Scientist: How does a helical minibinder grip a surface made mostly of loops, where prolines and leucines lie among polar groups and positive charges? The target is a phosphatidylethanolamine-binding protein from Sordariomycetes, or possibly one domain of it.

Target sequence: MLYTSLVTLAAASIASALTPTGFQPGSSSQLVVAYNGEPALNGAVEAKASVQTAPSVATQQRLNGTSYAVLMMDIDIPTNAPPAVSTLLHWMQTGLTPASTATSLNATKGAQSVYLLQNTANTAAFATYLGPSPPAKIPLSHMYVQILVDTSNAKQDAITSLQTAAANRTAFSALDVLTAAGLQNSVVAGNYFNVTNPGPATD

Starting binder: MRRRRRRERRRRRRKDLMFELAYFAEKLIDLIERLRREASRGGGSASREARKQFLEQIRILIDIMIDIAEELERLEREDRS

Predicted structure:
């Protein structure tokens, strides 16, 4: 009884190690998100100035699909009813393809070999990248979550559904949007990082 | 009874939209300040690219705020009718 309870609690608490706990649809596989070659991973606090343009996204092993989409969301948007928060869509880029050869990221903590997800077809983003800028409100620290979705077998109706959803960035639900597109089980990698307003909060 | 509940939901929605409008106005102020600082640095290809990026993000925020304002106006018309 006691062993069963401890194992059950531990399993529940490890539901999504590389996206924030409770984020759906999450992933326990690492999406490598890098700004000017510097990885921003696993809850690291990033300087606002360093994350204002779209990052490179990559995986440690080459993915086998033919088409991918990346979404980025701020999941800590203040509301008029704290502590409740909302979600803002910051980026949605489709038409990404895995590079055939690895690239070395020359990070300050050592080189890392990754397979970039590239927009070689020059597909327009469904939601153009909006840089993080948490204001001086509660919460001061915002999680920016990235998920990579395998769209290789998505029909045009699913892709159109994503495009329509991307036009409405506020109160964005990745779970609802991906479910409507039939892609809720197609998240293959994830990540998050933090950006913090130094405060004080001006509520 | 049903009409009162609908009117109350619209009033709560308007309050939420006003908060959101103020929130995006604060983000817009931040982007305008960054553009102003970039303009003060002078020219060059890197500066031109940074200015384009800030202006694109400003457009995104303005489009969001316009959508909020249009929904606020729609709700106000419904309350008057």
């Amino acid at each position: 009884m006691l062993y069963t309870s401890l194992v059950t609690l531990a399993a529940a608490s490890i539901a999504s190690a590389l996206t924030p706990t409770g984020f759906q649809p999450g992933s326990s596989s690492q999406l490598v998100v890098a700004y000017n070659g510097e990885p921003a991973l696993n809850g690291a606090v990033e300087a606002k100035a360093s994350v204002q343009t779209a990052p490179s996204v990559a995986t440690q092993q080459r993915l086998n699909g033919t088409s991918y989409a990346v979404l980025m969301m701020d999941i800590d948007i203040p509301t008029n009813a704290p502590p409740a928060v909302s979600t803002l869509l910051h980026w949605m880029q489709t038409g990404l393809t895995p590079a055939s050869t690895a690239t070395s990221l020359n990070a300050t903590k050592g080189a890392q070999s990754v397979y970039l997800l590239q927009n070689t077809a020059n597909t327009a983003a469904f939601a153009t990248y909006l840089g993080p800028s948490p204001p001086a409100k509660i919460p001061l620290s915002h999680m920016y979550v990235q998920i990579l979705v395998d769209t290789s077998n998505a029909k045009q109706d699913a892709i159109t559904s994503l495009q329509t959803a991307a036009a409405n960035r506020t109160a964005f639900s990745a779970l609802d949007v991906l479910t409507a597109a039939g892609l809720q089980n197609s998240v293959v990698a994830g990540n998050y990082f933090n950006v913090t307003n130094p405060g004080p909060a001006t509520d | 009874m049903r009409r009162r509940r609908r009117r109350e939901r619209r009033r709560r929605r308007r309050k939420d939209l006003m908060f959101e409008l103020a929130y995006f106005a604060e983000k817009l102020i931040d982007l305008i300040e960054r553009l102003r600082r970039e303009a003060s640095r002078g020219g060059g290809s890197a500066s031109r690219e940074a200015r384009k990026q800030f202006l694109e993000q400003i457009r995104i925020l303005i489009d969001i705020m316009i959508d909020i304002a249009e929904e606020l106006e729609r709700l106000e018309r419904e309350d008057r009718s």

Colleague: It must cover the greasy patches without stranding polar groups away from water. The binder's first helix lies along the target's loops around P78 and P135, and its second runs past the target's L130 and R169. All structures and binding effects here are computed predictions, not measurements.

Scientist: What does A to R at position 50 do in the binder's second helix?

Colleague: Predicted binding is about the same. Neither side chain makes a lasting contact with the target, so the added charge probably has little to act on. The starting binder remains the best design so far.

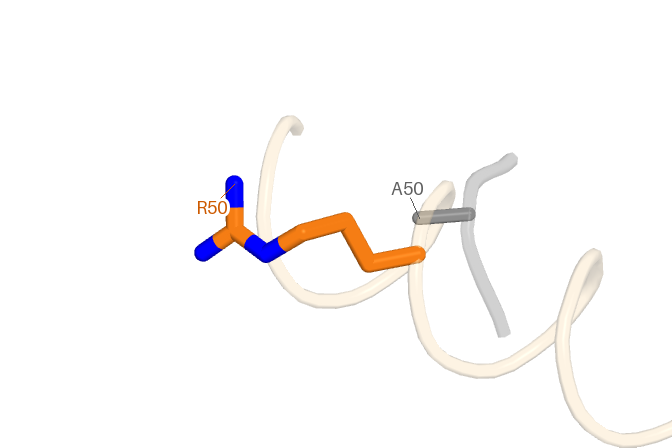
A to R at position 50, with no target residue near enough to draw; close-ups show old side chains gray, new ones orange and target residues blue. Only one of the repeated predictions is pictured each time, with dashes for its possible hydrogen bonds; the description keeps to bonds found in a majority of the models.

Scientist: And L to V at position 61?

Colleague: The score is essentially level, so L stays. Leucine rests against the target's L130, while the shorter valine only grazes it. The binder's K15 backbone gains a hydrogen bond to the target's N80, which may offset a small loss.

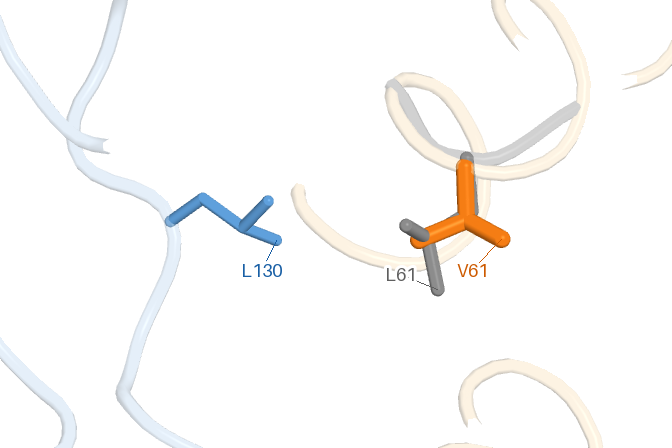
L to V at position 61, with the target's L130.

Scientist: What about F to L at position 24, in the first helix?

Colleague: The modelled interface deteriorates sharply. Phenylalanine lies against the target's L88 and T170, and leucine holds neither, although that K15 backbone bond appears again. Being hydrophobic is apparently not enough here without the ring's reach and breadth. F stays.

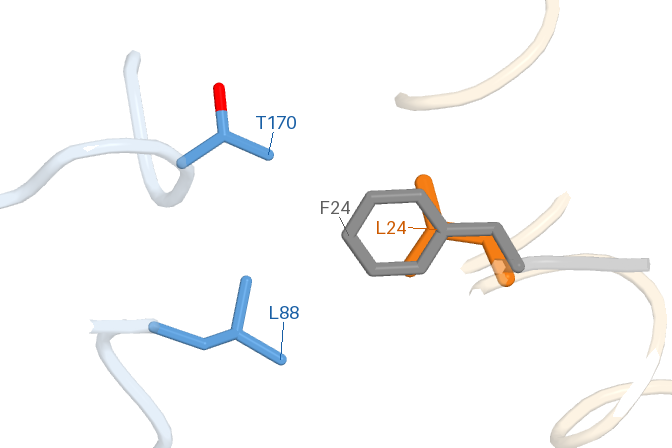
F to L at position 24, with the target's L88 and T170.

Scientist: How does Q to W at position 57 fare?

Colleague: Predicted binding is stronger. Glutamine touches the target's L130 and hydrogen-bonds to the backbone at Q52 and G131. Tryptophan spreads across all of these and bonds to the Y129 backbone instead, suggesting that a broad ring suits this loop surface.

Elsewhere, the binder's E56 and Q53 gain hydrogen bonds to the target's T128 and Q52 backbone, respectively, while the binder's D16 loses its bond to N80. This variant becomes the best design so far.

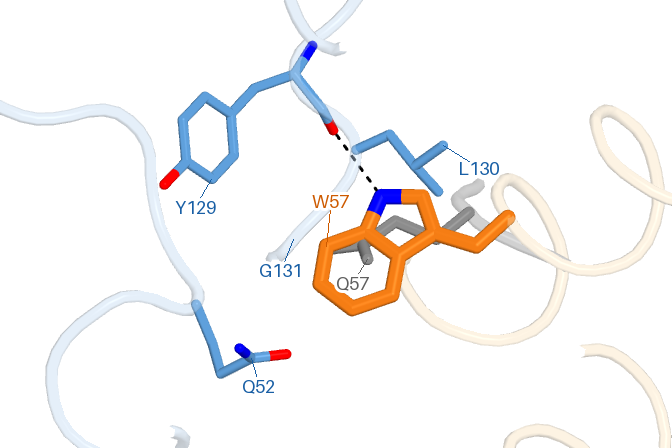
Q to W at position 57, with the target's Q52, Y129, L130 and G131.

Scientist: Suppose we combine D to N at position 16, F to S at position 19 and I to W at position 60.

Colleague: That variant is far inferior by the score and is dropped. It has no reliable placement on the target, so its contacts are unknown. Serine removes a ring that covers the target's P78, T79 and N80, and tryptophan adds bulk beside the target's R169. Either could hurt, but the mutations cannot be separated.

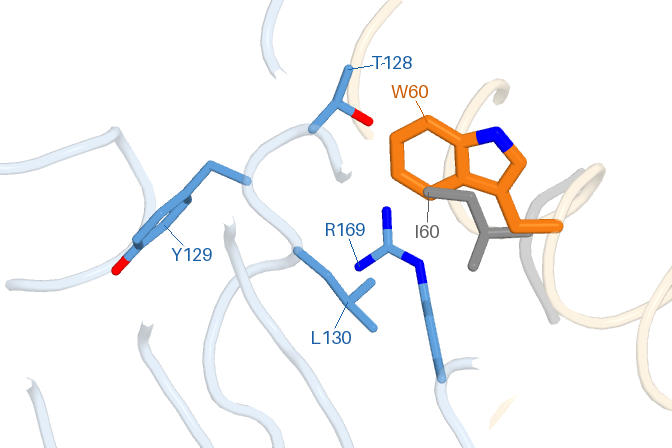
I to W at position 60, overlaid on the earlier pose, with the target's T128, Y129, L130 and R169.

Scientist: Take F to R at position 24, K to N at position 27 and R to H at position 34.

Colleague: Predicted binding is much weaker, with no trustworthy pose, and none is kept. Before mutation, the binder's K27 reaches the target's S133 and P135, and its R34 bonds to Q52. Putting a charge in place of the ring beside the target's L88 is a plausible cause, given the leucine result, though it isn't isolated.

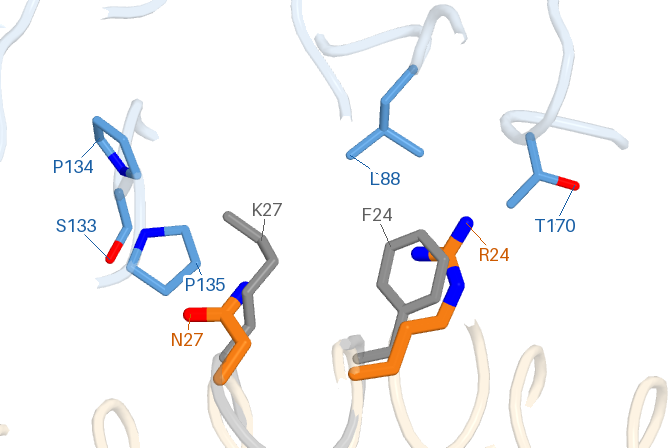
K to N at position 27 and F to R at position 24, overlaid on the earlier pose, with the target's L88, S133, P135 and T170.

Scientist: What happens with F to A at position 19, E to D at position 56 and W to F at position 57?

Colleague: The modelled interface deteriorates badly, leaving the binder's position uncertain. Alanine gives up the ring over the target's P78, aspartate may be too short to reach T128, and phenylalanine cannot donate tryptophan's hydrogen bond. The cause could be shared, and all are discarded.

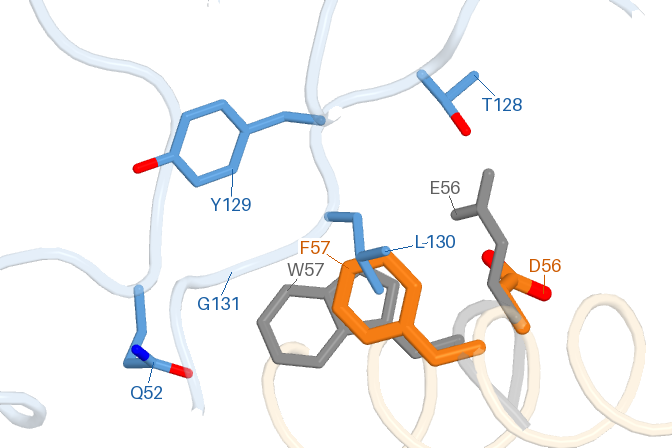
W to F at position 57 and E to D at position 56, overlaid on the earlier pose, with the target's Q52, T128, Y129 and L130.

Scientist: And F to L at position 19, Y to M at position 23 and R to K at position 34?

Colleague: This is far inferior by the score, with no dependable pose, so it is set aside. The binder's F19 and Y23 both lie on the target's P78, and Y23 also meets I77 and P135. Aromatic faces stack well against prolines, so losing both rings may matter, though no mutation is tested alone.

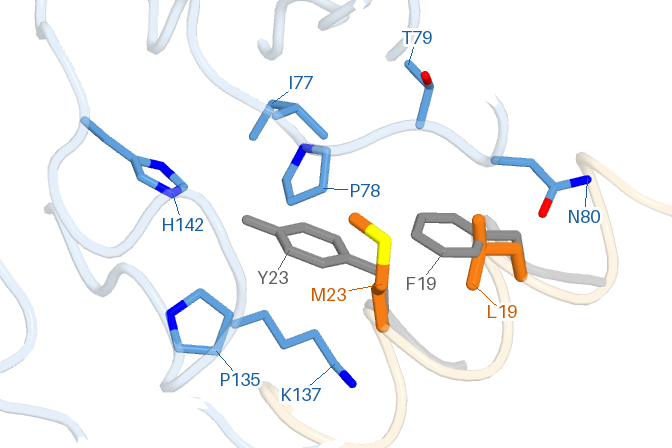
Y to M at position 23 and F to L at position 19, overlaid on the earlier pose, with the target's I77, P78, N80 and P135.

Scientist: What about E to Q at position 56 by itself?

Colleague: Predicted binding is weaker. Glutamate hydrogen-bonds to the target's T128, whereas glutamine finds no stable partner. The binder's Q53 also loses its bond, although D16 regains its own. A charged carboxylate is probably a better acceptor here than a similarly sized amide, and E stays.

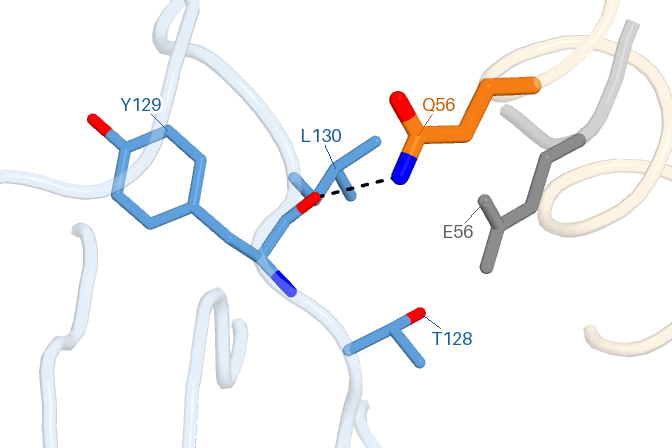
E to Q at position 56, with the target's T128, Y129 and L130.

Scientist: Consider D to Q at position 16, F to V at position 19 and E to I at position 26.

Colleague: The modelled interface deteriorates severely, and no pose is convincing. The variant gives up both the ring over the target's P78 and a salt bridge to its K137. Valine and isoleucine also favor helices less than many residues do. These effects are entangled, and nothing carries forward.

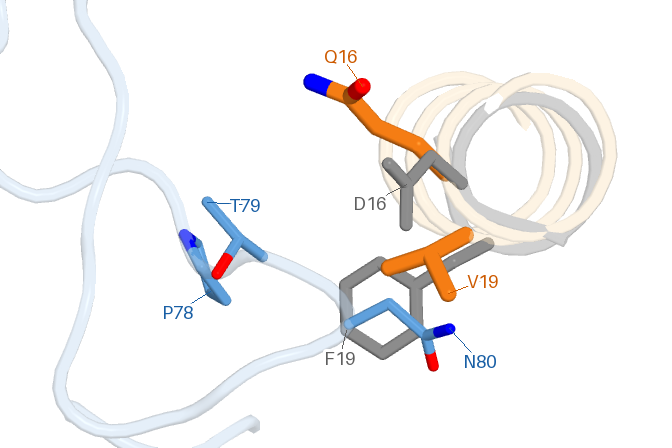
F to V at position 19 and D to Q at position 16, overlaid on the earlier pose, with the target's P78, T79 and N80.

Scientist: How does K to V at position 27 compare?

Colleague: It is superior by the score. Lysine touches the target's P135 and bonds to the S133 backbone, while valine keeps only the proline contact. The binder's L61 settles against L130, and its E26 loses the salt bridge to K137. A compact nonpolar group may suit the proline better than a flexible cation. With W57 and V27, this is now the best design so far.

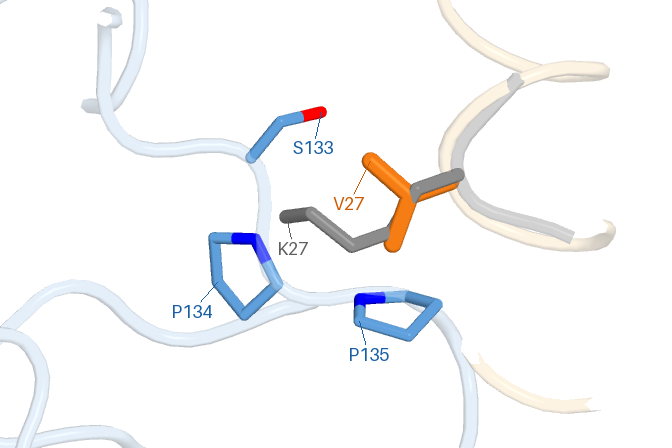
K to V at position 27, with the target's S133, P134 and P135.

Scientist: And W to F at position 57 alone?

Colleague: Predicted binding hardly changes. Phenylalanine still covers the target's Q52, L130 and G131, although the Y129 backbone bond goes, as does the binder's I64 contact with T170. That suggests aromatic coverage matters more than the hydrogen bond. W is retained.

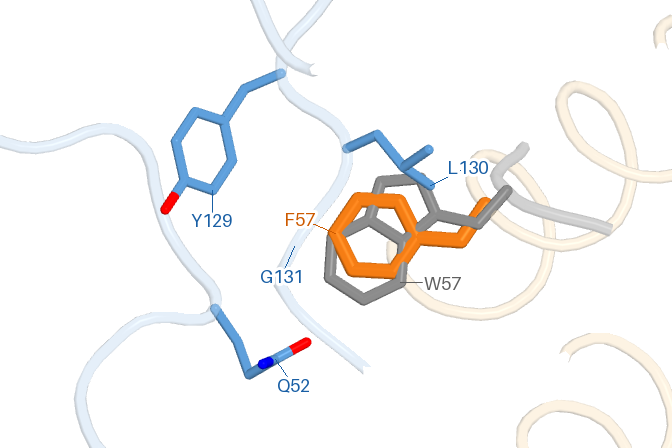
W to F at position 57, with the target's Q52, Y129, L130 and G131.

Scientist: What of D to R at position 16, A to Q at position 22 and D to M at position 30?

Colleague: The modelled interface holds about even, so none is adopted. Position 16 still only brushes the target's N80, and position 22 stays out of contact. At position 30, a salt bridge to the target's K48 and a hydrogen bond to S133 give way to nonpolar contact with P134 and P135, possibly an even trade.

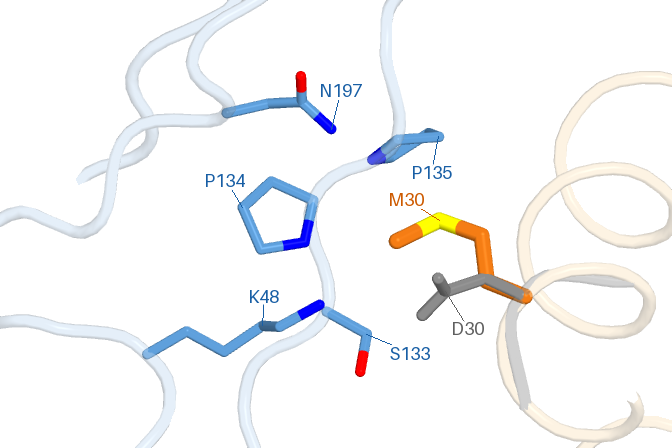
D to M at position 30, with the target's K48, S133, P134 and P135.

Scientist: What does Q to E at position 53 do?

Colleague: It is inferior by the score, so Q stays. Glutamine has no persistent contact in the best design so far, and glutamate merely skims the target's T53. The contacts don't explain the loss.

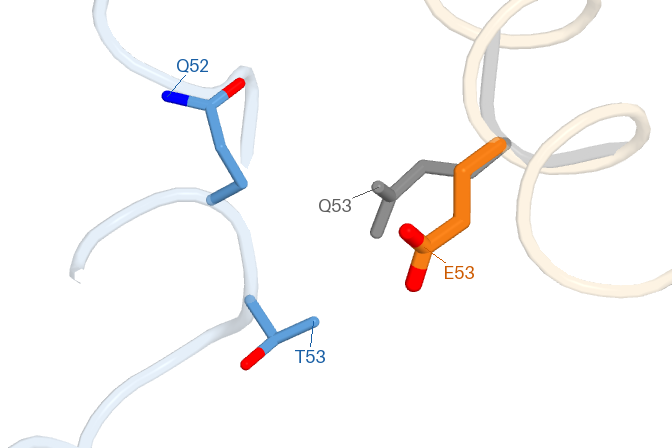
Q to E at position 53, with the target's Q52 and T53.

Scientist: Take K to H at position 15, F to L at position 19 and I to L at position 64.

Colleague: Predicted binding is far weaker, with no credible pose, and the variant is dropped. The binder's K15 scarcely meets the target's N80, while its I64 lies against T170. Every variant replacing F19 fares very poorly, which points toward that ring, but each carries other mutations too.

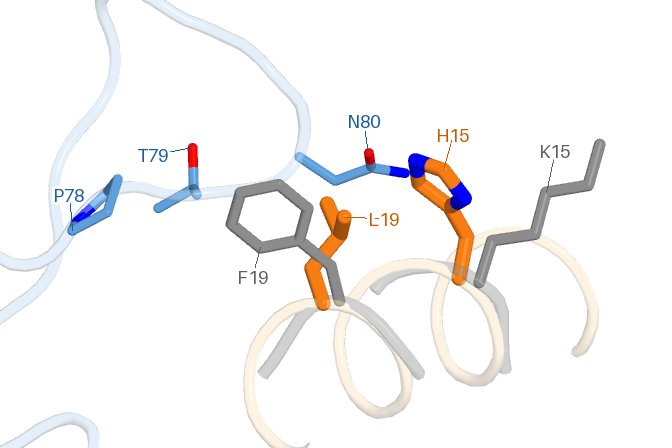
F to L at position 19 and K to H at position 15, overlaid on the earlier pose, with the target's P78, T79 and N80.

Scientist: And I to Y at position 60?

Colleague: The modelled interface deteriorates greatly, and the binder cannot be placed with confidence. Isoleucine sits against the target's R169, whose long side chain offers nonpolar surface. A large ring probably doesn't fit there, consistent with the earlier variant containing W60. I60 stays.

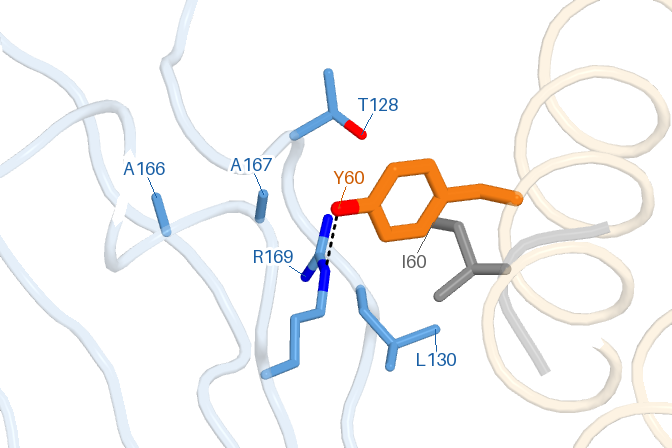
I to Y at position 60, with the target's T128, L130, A167 and R169.

Scientist: What about Y to F at position 23, V to L at position 27 and I to V at position 64?

Colleague: The variant is far inferior by the score and is not kept. Positions 23 and 27 keep their partners, while position 64 shifts from the target's T170 to R169. The binder's L61 leaves L130, and its E26 trades packing for a salt bridge with K137. These modest shifts don't account for so large a drop.

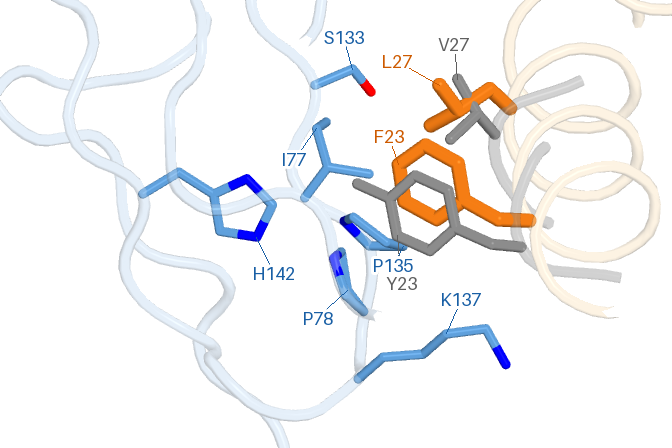
Y to F at position 23 and V to L at position 27, with the target's I77, P78, P135 and K137.

Scientist: And D to Q at position 16, R to E at position 34 and D to Q at position 67?

Colleague: Predicted binding is stronger, and all three are kept. The binder's Q16 lies against the target's T79 and N80 and bonds to the N80 backbone, where aspartate hardly reached. Its Q67 bonds to the A167 backbone, where aspartate had no steady partner.

At position 34, arginine bonded to the target's Q52 but sat near the like-charged K48. Glutamate forms a salt bridge with that lysine, while the binder's D30 loses its links to K48 and S133. Each mutation could help, but none can be credited alone.

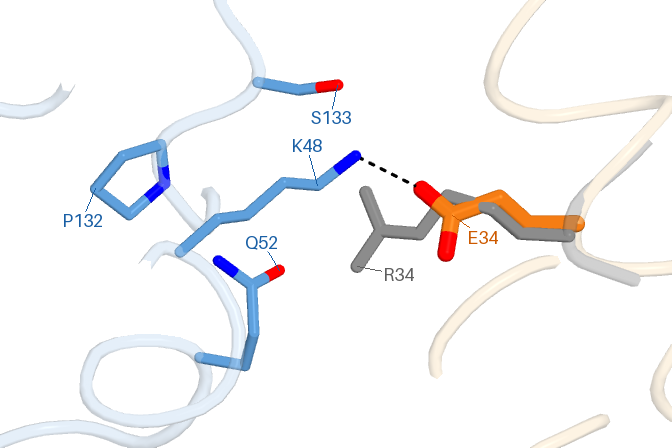
R to E at position 34, with the target's K48, Q52, P132 and S133.

Scientist: Which design is best overall?

Colleague: That one, carrying Q16, V27, E34, W57 and Q67. It is far superior to the start by the score and has a confidently modelled interface, though whether it really binds is unknown.

Final binder: MRRRRRRERRRRRRKQLMFELAYFAEVLIDLIEELRREASRGGGSASREARKQFLEWIRILIDIMIQIAEELERLEREDRS

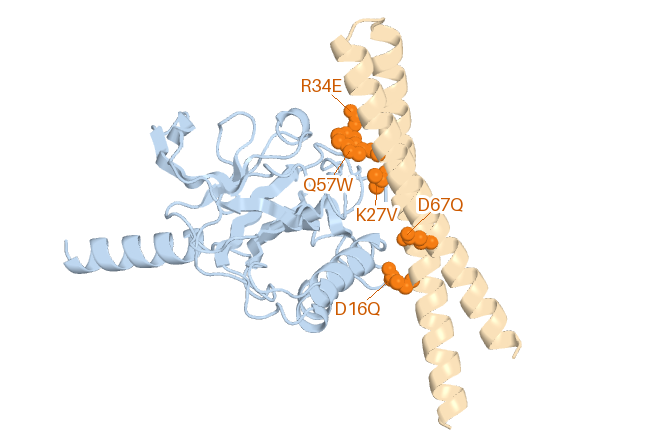
The final complex, with the target pale blue, the binder pale orange and side chains that differ from the start as orange spheres.

Scientist: So what does this target want from a binder?

Colleague: The predictions favor aromatic rings supported by compact nonpolar side chains. The clearest cases are the binder's F24 against the target's L88 and T170, and W or F at position 57 over L130. The binder's F19 and Y23 cover the prolines, though their evidence comes only from combined mutations. Valine suits position 27 beside the target's P135, and isoleucine suits position 60 beside R169.

Around that core, they favor the binder's E56 facing the target's T128 and, as a group, E34 facing K48 with Q16 and Q67 reaching backbone groups. They argue against replacing the rings at binder positions 19 and 24, putting a large aromatic at 60, neutralizing 56 or placing glutamate at 53.